Student: The target is a Nudix hydrolase domain-containing protein from a Bacillota bacterium, and the binder is a nanobody, numbered sequentially along its chain.

Target sequence: MQYPKHIVYVTGIIENEQGEILMIKSSYRPGWEPPGGIVELGEDAITAVVREVKEETGYDVKITGILSVVQNTGSPGSEAKFGLVFKGEPTGGQAQTSAESLAVAWLPPDQALELIQAEGMKVRVLDALAFAGKVNFKAYISKPSFQVVRELR

Starting nanobody: EVQLVESGGGLVQAGGFLRLSCELRGSTFGTGTSAWFRQAPGKEREFVAGMTSSGLGAEFVKGRFTISRDNAKSTVYLQMSSLKPEDTAIYFCARRTKPRLGYPEDTFEYWGRGTQVTVSS

Predicted complex (target, then binder):
Amino acid sequence: MQYPKHIVYVTGIIENEQGEILMIKSSYRPGWEPPGGIVELGEDAITAVVREVKEETGYDVKITGILSVVQNTGSPGSEAKFGLVFKGEPTGGQAQTSAESLAVAWLPPDQALELIQAEGMKVRVLDALAFAGKVNFKAYISKPSFQVVRELR
Amino acid sequence: EVQLVESGGGLVQAGGFLRLSCELRGSTFGTGTSAWFRQAPGKEREFVAGMTSSGLGAEFVKGRFTISRDNAKSTVYLQMSSLKPEDTAIYFCARRTKPRLGYPEDTFEYWGRGTQVTVSS
Repeated sequence: MQYPKHIVYVTGIIENEQGEILMIKSSYRPGWEPPGGIVELGEDAITAVVREVKEETGYDVKITGILSVVQNTGSPGSEAKFGLVFKGEPTGGQAQTSAESLAVAWLPPDQALELIQAEGMKVRVLDALAFAGKVNFKAYISKPSFQVVRELR
Repeated sequence: EVQLVESGGGLVQAGGFLRLSCELRGSTFGTGTSAWFRQAPGKEREFVAGMTSSGLGAEFVKGRFTISRDNAKSTVYLQMSSLKPEDTAIYFCARRTKPRLGYPEDTFEYWGRGTQVTVSS
């Protein structure tokens, strides 16, 4: 008997001094999204988000806080996900694309929202924009359609 | 010098409506972020609604409170509907000029004196 497993995903909401957020254009799904990825065995979540931001955007970043926790509960035969959404700021590096990112840009938040097509990624950015000192929790399902099923603020 | 002047508070029955106003005086409107916070007796001050310089709004009281602005009057509004006794609080208008993500209380530079909203059952 094995315990249930969840993928741990991290997202970086990286803000520069102009109030823009760091975004990538995904190579494998429509639209733009903040950088992120899966936490690998042997690393903590902050290490993971810093690594993913560097790999996907070329920027070095410092994580300054946690903004929200999101959960996609999944479906039978599909892995469930827990997402941690971190706030950070750039400390160095320069824009570089990767196999997973076709473009890298700093975008005003309202423009960034218009370019996001994945509902789960839009929720992450909307929660960051509404962050007021307390970490949000949201649970959602993706099928048959996107639906937030629990929220705690 | 920058001043924020709130008005529109008062006593209202549960289920009622109220519109709070926050006039910005002494500065050019439209270059900053505005927000409403509230504080009930014995509670920490909490975020209610905010709006960026570009006009993007956020509200924590789902479906009941709406933030808006009138640039010509340098005024930000909080439209409150379906009021409940738990909305009773002093409501503060706040403003900052620096761009920052979200509405953490400690990022706001200017604060009004507050306006009392009392909702009776």

What is the site like?

Tutor: It centers on the target's helical Ala128, Leu129 and Ala130 and the loop residues Phe131 and Ala132. Charged residues lie around them, including Glu15, Lys87, Asp110, Glu151 and Arg153. The nanobody meets this surface with CDR2, CDR3 and some framework. None of these binders has been made or tested, so structures and outcomes alike are computed.

Student: Is the Ala58Phe candidate predicted to bind better, worse or the same as the starting design?

Tutor: Better, so it becomes the running best. In CDR2, alanine touches only the target's Ala130, while phenylalanine also reaches Leu129. The ring probably buries more of this nonpolar helix surface.

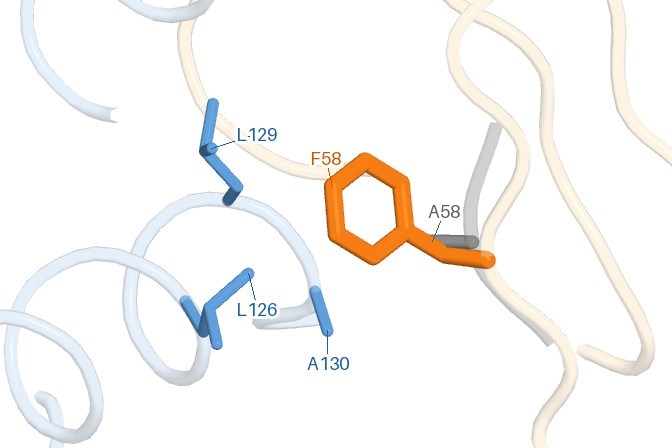
Ala58Phe near the target's Leu126, Leu129 and Ala130, with the old side chain gray, the new one orange and target residues blue. Throughout, dashed lines are the polar contacts of just the one model drawn; a bond that most other predictions lack is treated as absent in the text.

Student: Judge Gly102Ile: does predicted binding drop?

Tutor: Yes, steeply, and we keep glycine. This CDR3 residue only grazes the target's Ala128, Leu129 and Phe131. With isoleucine, no reliable pose emerges, so I can only infer that the loop needs glycine's small size or backbone freedom.

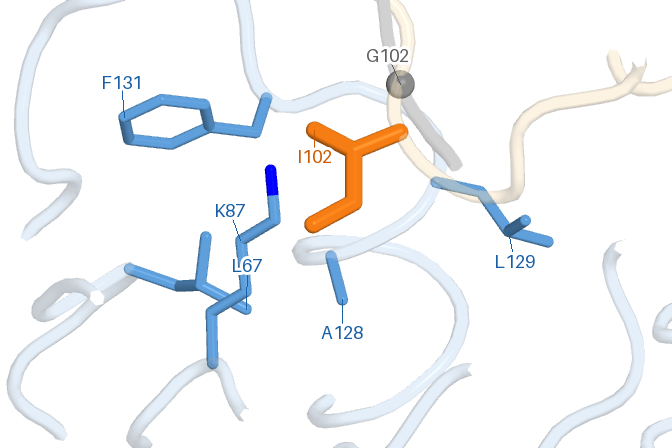
Gly102Ile with the target's Ala128, Leu129 and Phe131.

Student: Rate Pro104Glu: is it expected to help, hurt or be neutral?

Tutor: It helps greatly and is carried forward. Proline in CDR3 hardly meets the target's Phe131 and Ala132. Glutamate rests against both and forms a salt bridge with its Lys87. The negative charge may also ease repulsion between that lysine and the binder's Arg100.

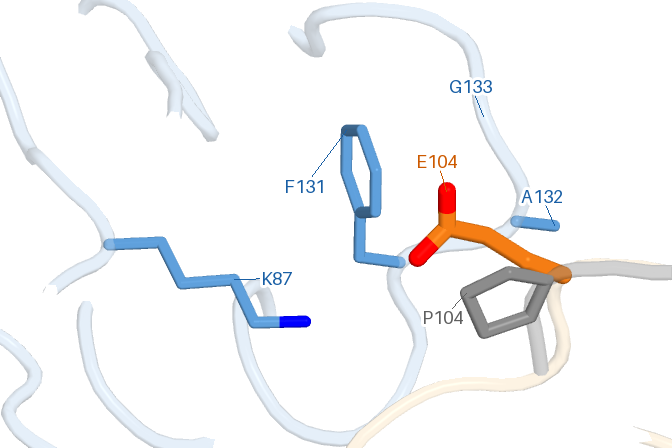
Pro104Glu with the target's Lys87, Phe131 and Ala132.

Student: How does Tyr103Phe compare with the running best in predicted binding?

Tutor: Better, and it takes over. Both rings at this CDR3 position lie on the target's Ala130, and both residues make a backbone-to-backbone hydrogen bond with its Phe131. The binder's Ser54 even loses a hydrogen bond to the target's Asp110, so contacts don't explain the gain. Perhaps the hydroxyl is costly to bury.

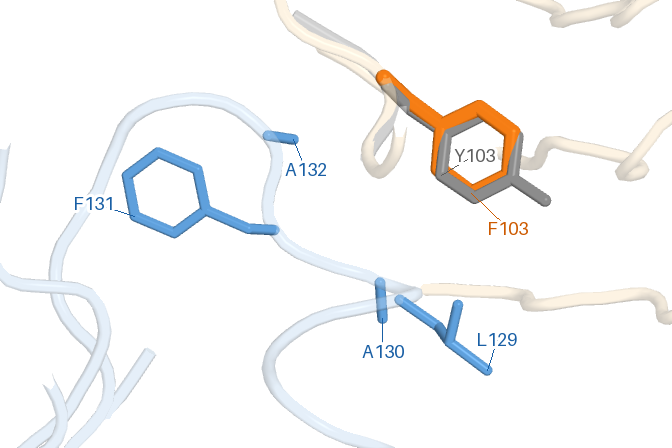
Tyr103Phe with the target's Ala130 and Phe131.

Student: Does modelled binding fall with Leu101Phe?

Tutor: No, it holds about steady, and leucine stays. In CDR3, leucine touches the target's Glu15, Ile21, Pro109 and Leu129, with a backbone hydrogen bond to Glu15. Phenylalanine keeps all but Pro109 and adds Ile13, Leu67, Lys87 and Ala128. However, the binder's Glu104 loses its salt bridge, which may cancel the extra packing.

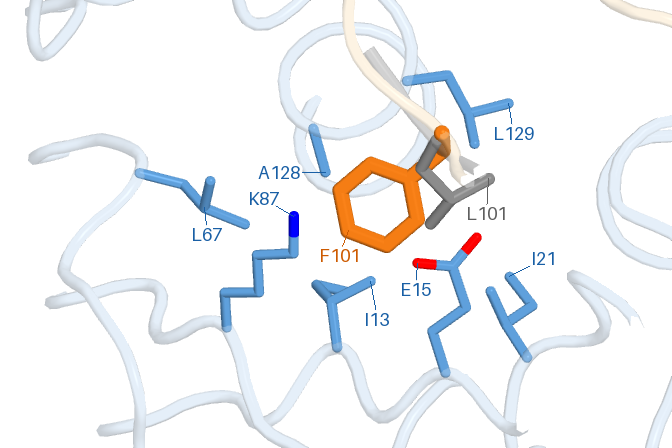
Leu101Phe among the target's Ile13, Glu15, Ile21, Lys87 and Leu129.

Student: Should Leu101Gly help, hurt or be neutral, going by the prediction?

Tutor: It hurts and is set aside. The backbone hydrogen bond to the target's Glu15 survives, but all of leucine's packing disappears. This largely hydrophobic pocket seems to need a side chain in it.

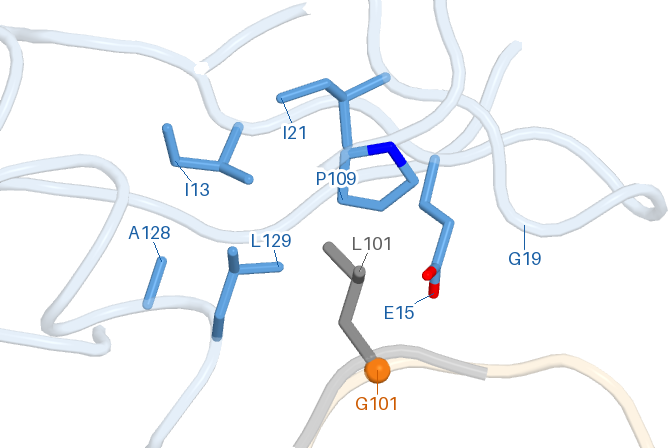
Leu101Gly with the target's Glu15, Ile21, Pro109 and Leu129.

Student: Is Phe58Glu/Leu101Phe computed to be better, worse or the same?

Tutor: Far worse, so neither change is kept. In the running best, the binder's Phe58 covers the target's Leu126, Leu129 and Ala130. Glutamate keeps only Ala130, though it gains a salt bridge with Arg153. Phe101 sits much as before and is neutral alone, so the likely cause is a charge replacing the ring on a nonpolar patch.

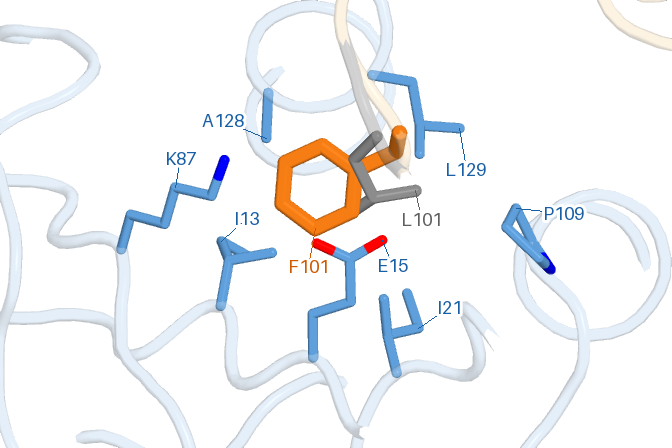
Leu101Phe in the double variant, with the target's Ile13, Glu15, Ile21 and Leu129.

Student: Judge Phe58Leu/Pro99His: does predicted binding drop?

Tutor: Yes, sharply, and the running best stands. Leucine holds the target's Leu129 and Ala130 but misses Leu126. In CDR3, histidine touches the target's Gln18, as proline does. Poorer helix coverage is a plausible cause, but histidine could also disturb the loop, and this candidate can't separate the two.

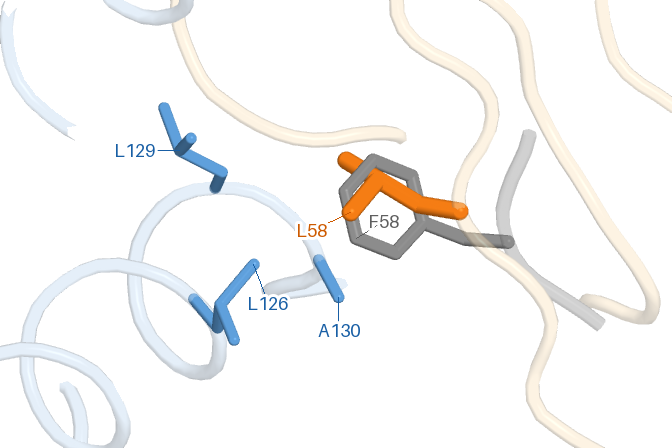
Phe58Leu with the target's Leu126, Leu129 and Ala130.

Student: How would the prediction rate Gly102Ala?

Tutor: It hurts, so glycine remains. Alanine makes firmer contact with the target's Phe131, but the binder's Glu104 slips off the target's Ala132, and its Ser54 off Asp110. Even a methyl group appears to shift the fit.

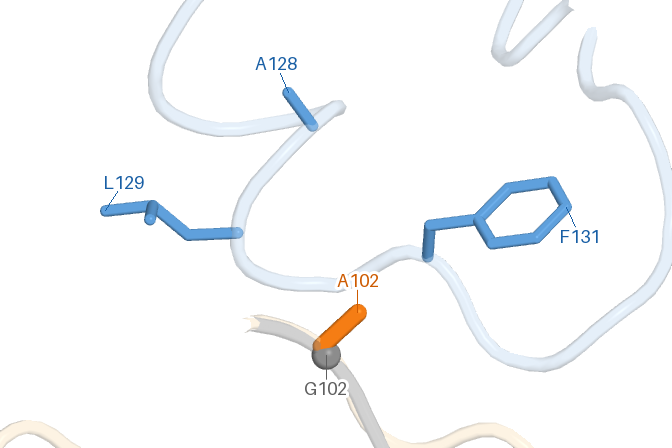
Gly102Ala with the target's Ala128, Leu129 and Phe131.

Student: Is Arg100Ile/Phe103Tyr predicted to bind better, worse or the same?

Tutor: Far worse, and both are discarded. Isoleucine removes a CDR3 positive charge from beside the target's Lys87 but only brushes its Glu15. Tyrosine keeps phenylalanine's contacts, while the binder's Phe58 loses the target's Leu126. Tyrosine is already the less favored ring, so it probably explains some of the loss, but removing the repulsion brings no rescue.

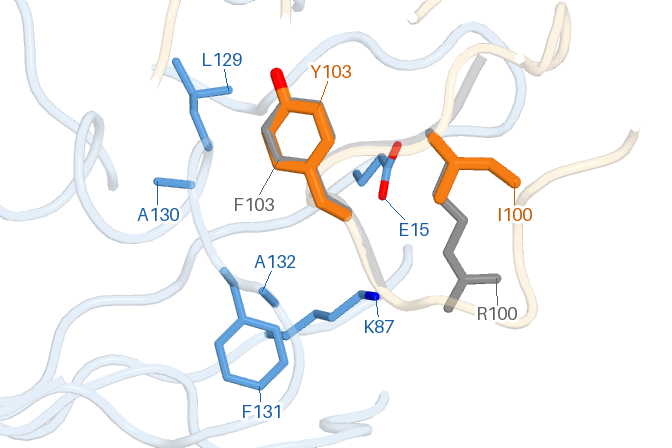
Arg100Ile/Phe103Tyr with the target's Glu15, Lys87, Ala130 and Phe131.

Student: Does expected binding decline with Gly102Arg/Phe103Leu?

Tutor: Yes, heavily, so the running best is unchanged. There is no trustworthy pose from which to read contacts. The other replacements for Gly102 make arginine a suspect, though losing the ring that lies on the target's Ala130 may matter too.

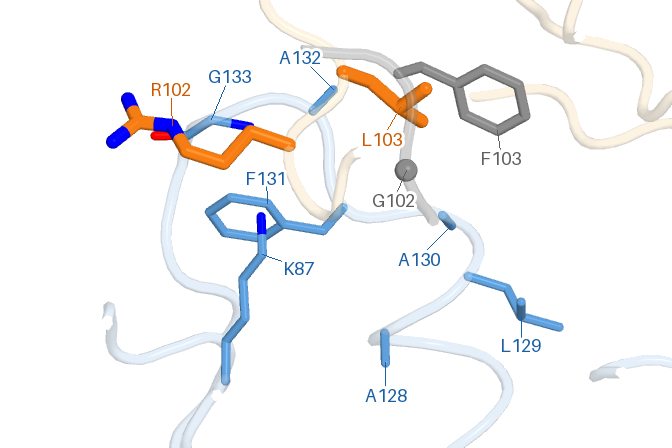
Gly102Arg/Phe103Leu laid onto the earlier design's pose, near the target's Lys87, Ala130 and Phe131.

Student: Rate Ser54Arg/Arg100Asp: helps, hurts or neutral in the model?

Tutor: It hurts badly, and neither is kept. In CDR2, serine simply touches the target's Asp110, whereas arginine adds a salt bridge with it and reaches Pro108. Aspartate pairs with the target's Lys87 and makes a backbone hydrogen bond to Glu15, but also brings like charge near that glutamate. The binder's Leu101 loses the target's Pro109 and Leu129. The new salt bridges may come at the expense of packing, though neither change can be singled out.

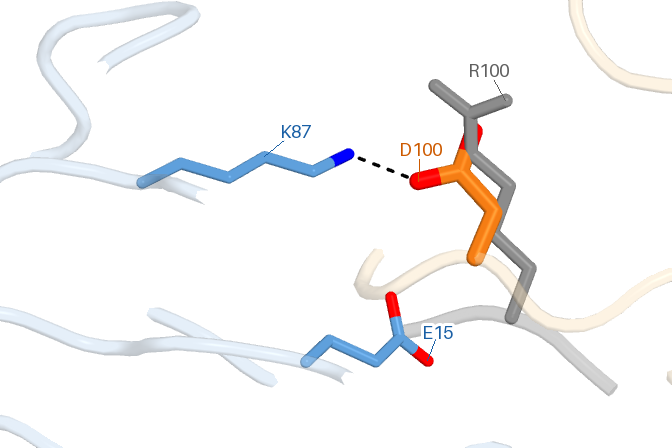
Arg100Asp with the target's Glu15 and Lys87.

Student: Is Phe58Ala better, worse or the same for predicted binding?

Tutor: Far worse, so phenylalanine stays. Alanine retains the target's Ala130 but gives up Leu126 and Leu129, and the binder's framework Phe60 loses the target's Ala132. As a lone change, this is good evidence that the ring helps seat the nanobody.

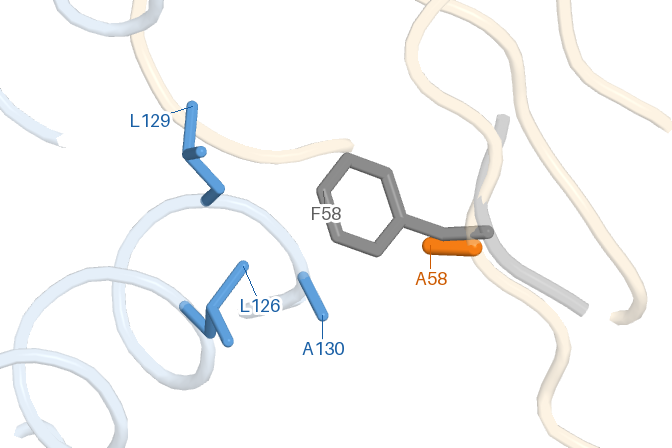
Phe58Ala with the target's Leu126, Leu129 and Ala130.

Student: Judge Leu101Ile/Phe108Leu: does computed binding drop?

Tutor: No, it climbs, and both changes join the running best. Isoleucine keeps the hydrogen bond to the target's Glu15 and the packing on Glu15, Ile21 and Leu129, trading Pro109 for Ala128. The binder's position 108, in CDR3, makes no lasting target contact with either side chain. A snugger pocket fit or an altered loop shape could be responsible, so the credit goes to the pair.

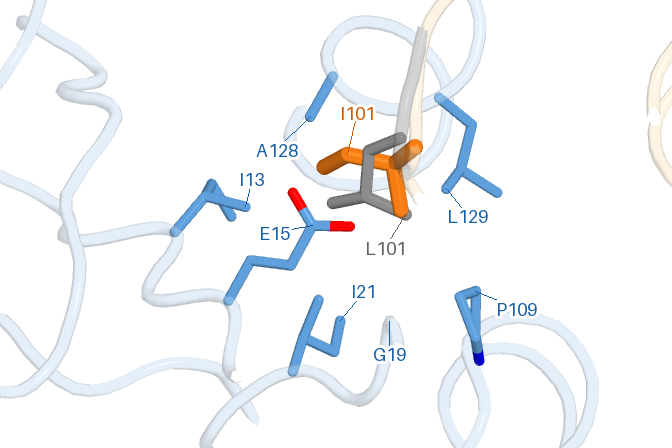
Leu101Ile with the target's Glu15, Ile21, Pro109, Ala128 and Leu129.

Student: Is Ser54Thr expected to help, hurt or be neutral?

Tutor: It is about neutral, and serine stays. Threonine keeps the contact with the target's Asp110 and adds a hydrogen bond to it. That bond may earn little because water can serve the aspartate just as well.

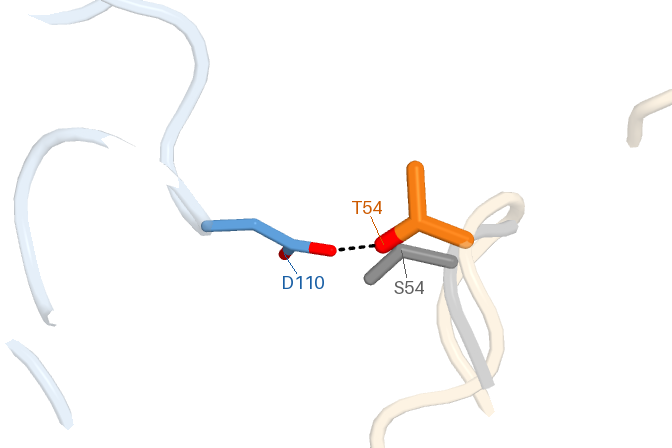
Ser54Thr with the target's Asp110.

Student: Where does Gly102Glu stand against the running best in predicted binding?

Tutor: Far worse, so it is dropped. Glutamate gains a salt bridge with the target's Lys87, a backbone-to-backbone hydrogen bond with Leu129 and packing on Phe131, while the binder's Glu104 loses Phe131. The added contacts would not suggest such a fall. As with the other replacements here, a side chain may strain or crowd the loop.

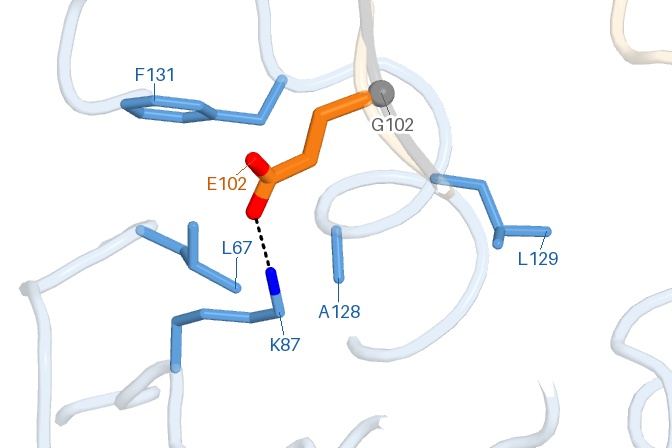
Gly102Glu with the target's Lys87, Leu129 and Phe131.

Student: Does modelled binding weaken with Leu56Ile?

Tutor: No, it stays about level, and leucine is retained. This CDR2 leucine only skims the target's Leu113 and Leu129, while isoleucine leans on Asp110. Neither seems to contribute much.

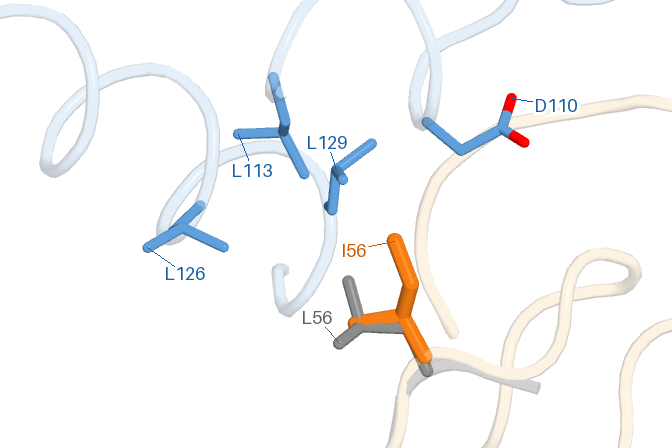
Leu56Ile with the target's Asp110, Leu113 and Leu129.

Student: Which design is best overall?

Tutor: The one carrying Ala58Phe/Leu101Ile/Tyr103Phe/Pro104Glu/Phe108Leu. It is predicted to bind far better than the start, with a confidently modelled interface.

Final sequence: EVQLVESGGGLVQAGGFLRLSCELRGSTFGTGTSAWFRQAPGKEREFVAGMTSSGLGFEFVKGRFTISRDNAKSTVYLQMSSLKPEDTAIYFCARRTKPRIGFEEDTLEYWGRGTQVTVSS

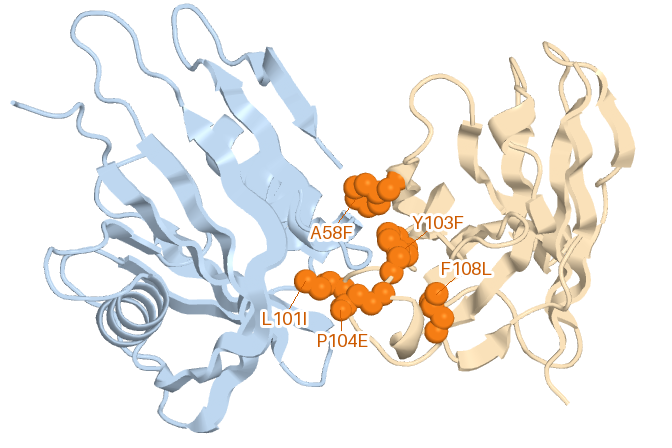
The final complex, with the target pale blue, the binder pale orange and side chains that differ from the start as orange spheres.

Student: So what does this target want from a binder?

Tutor: The predictions favor hydrophobic coverage of its helix and the neighboring pocket. Binder position 58 does best with phenylalanine, spanning the target's Leu126, Leu129 and Ala130. Position 101 needs a substantial nonpolar side chain against Ile21 and Leu129, with isoleucine, alongside the binder's Leu108, in the best design. Phenylalanine beats tyrosine at 103, and glutamate at 104 pairs with the target's Lys87. Backbone hydrogen bonds from 101 and 103 reach the target's Glu15 and Phe131.

In the framework, Phe47 and Phe60 rest on the target's Ala132 and Lys62 pairs with its Glu151, though no candidate changes them. Positions 54 and 56 tolerate conservative swaps.

The predictions argue against any side chain at 102, an empty pocket at 101, and a small or charged residue at 58. They also favor leaving Arg100 despite its like-charged neighbor, although it is only ever replaced alongside another change. Avoid trading hydrophobic packing for extra salt bridges.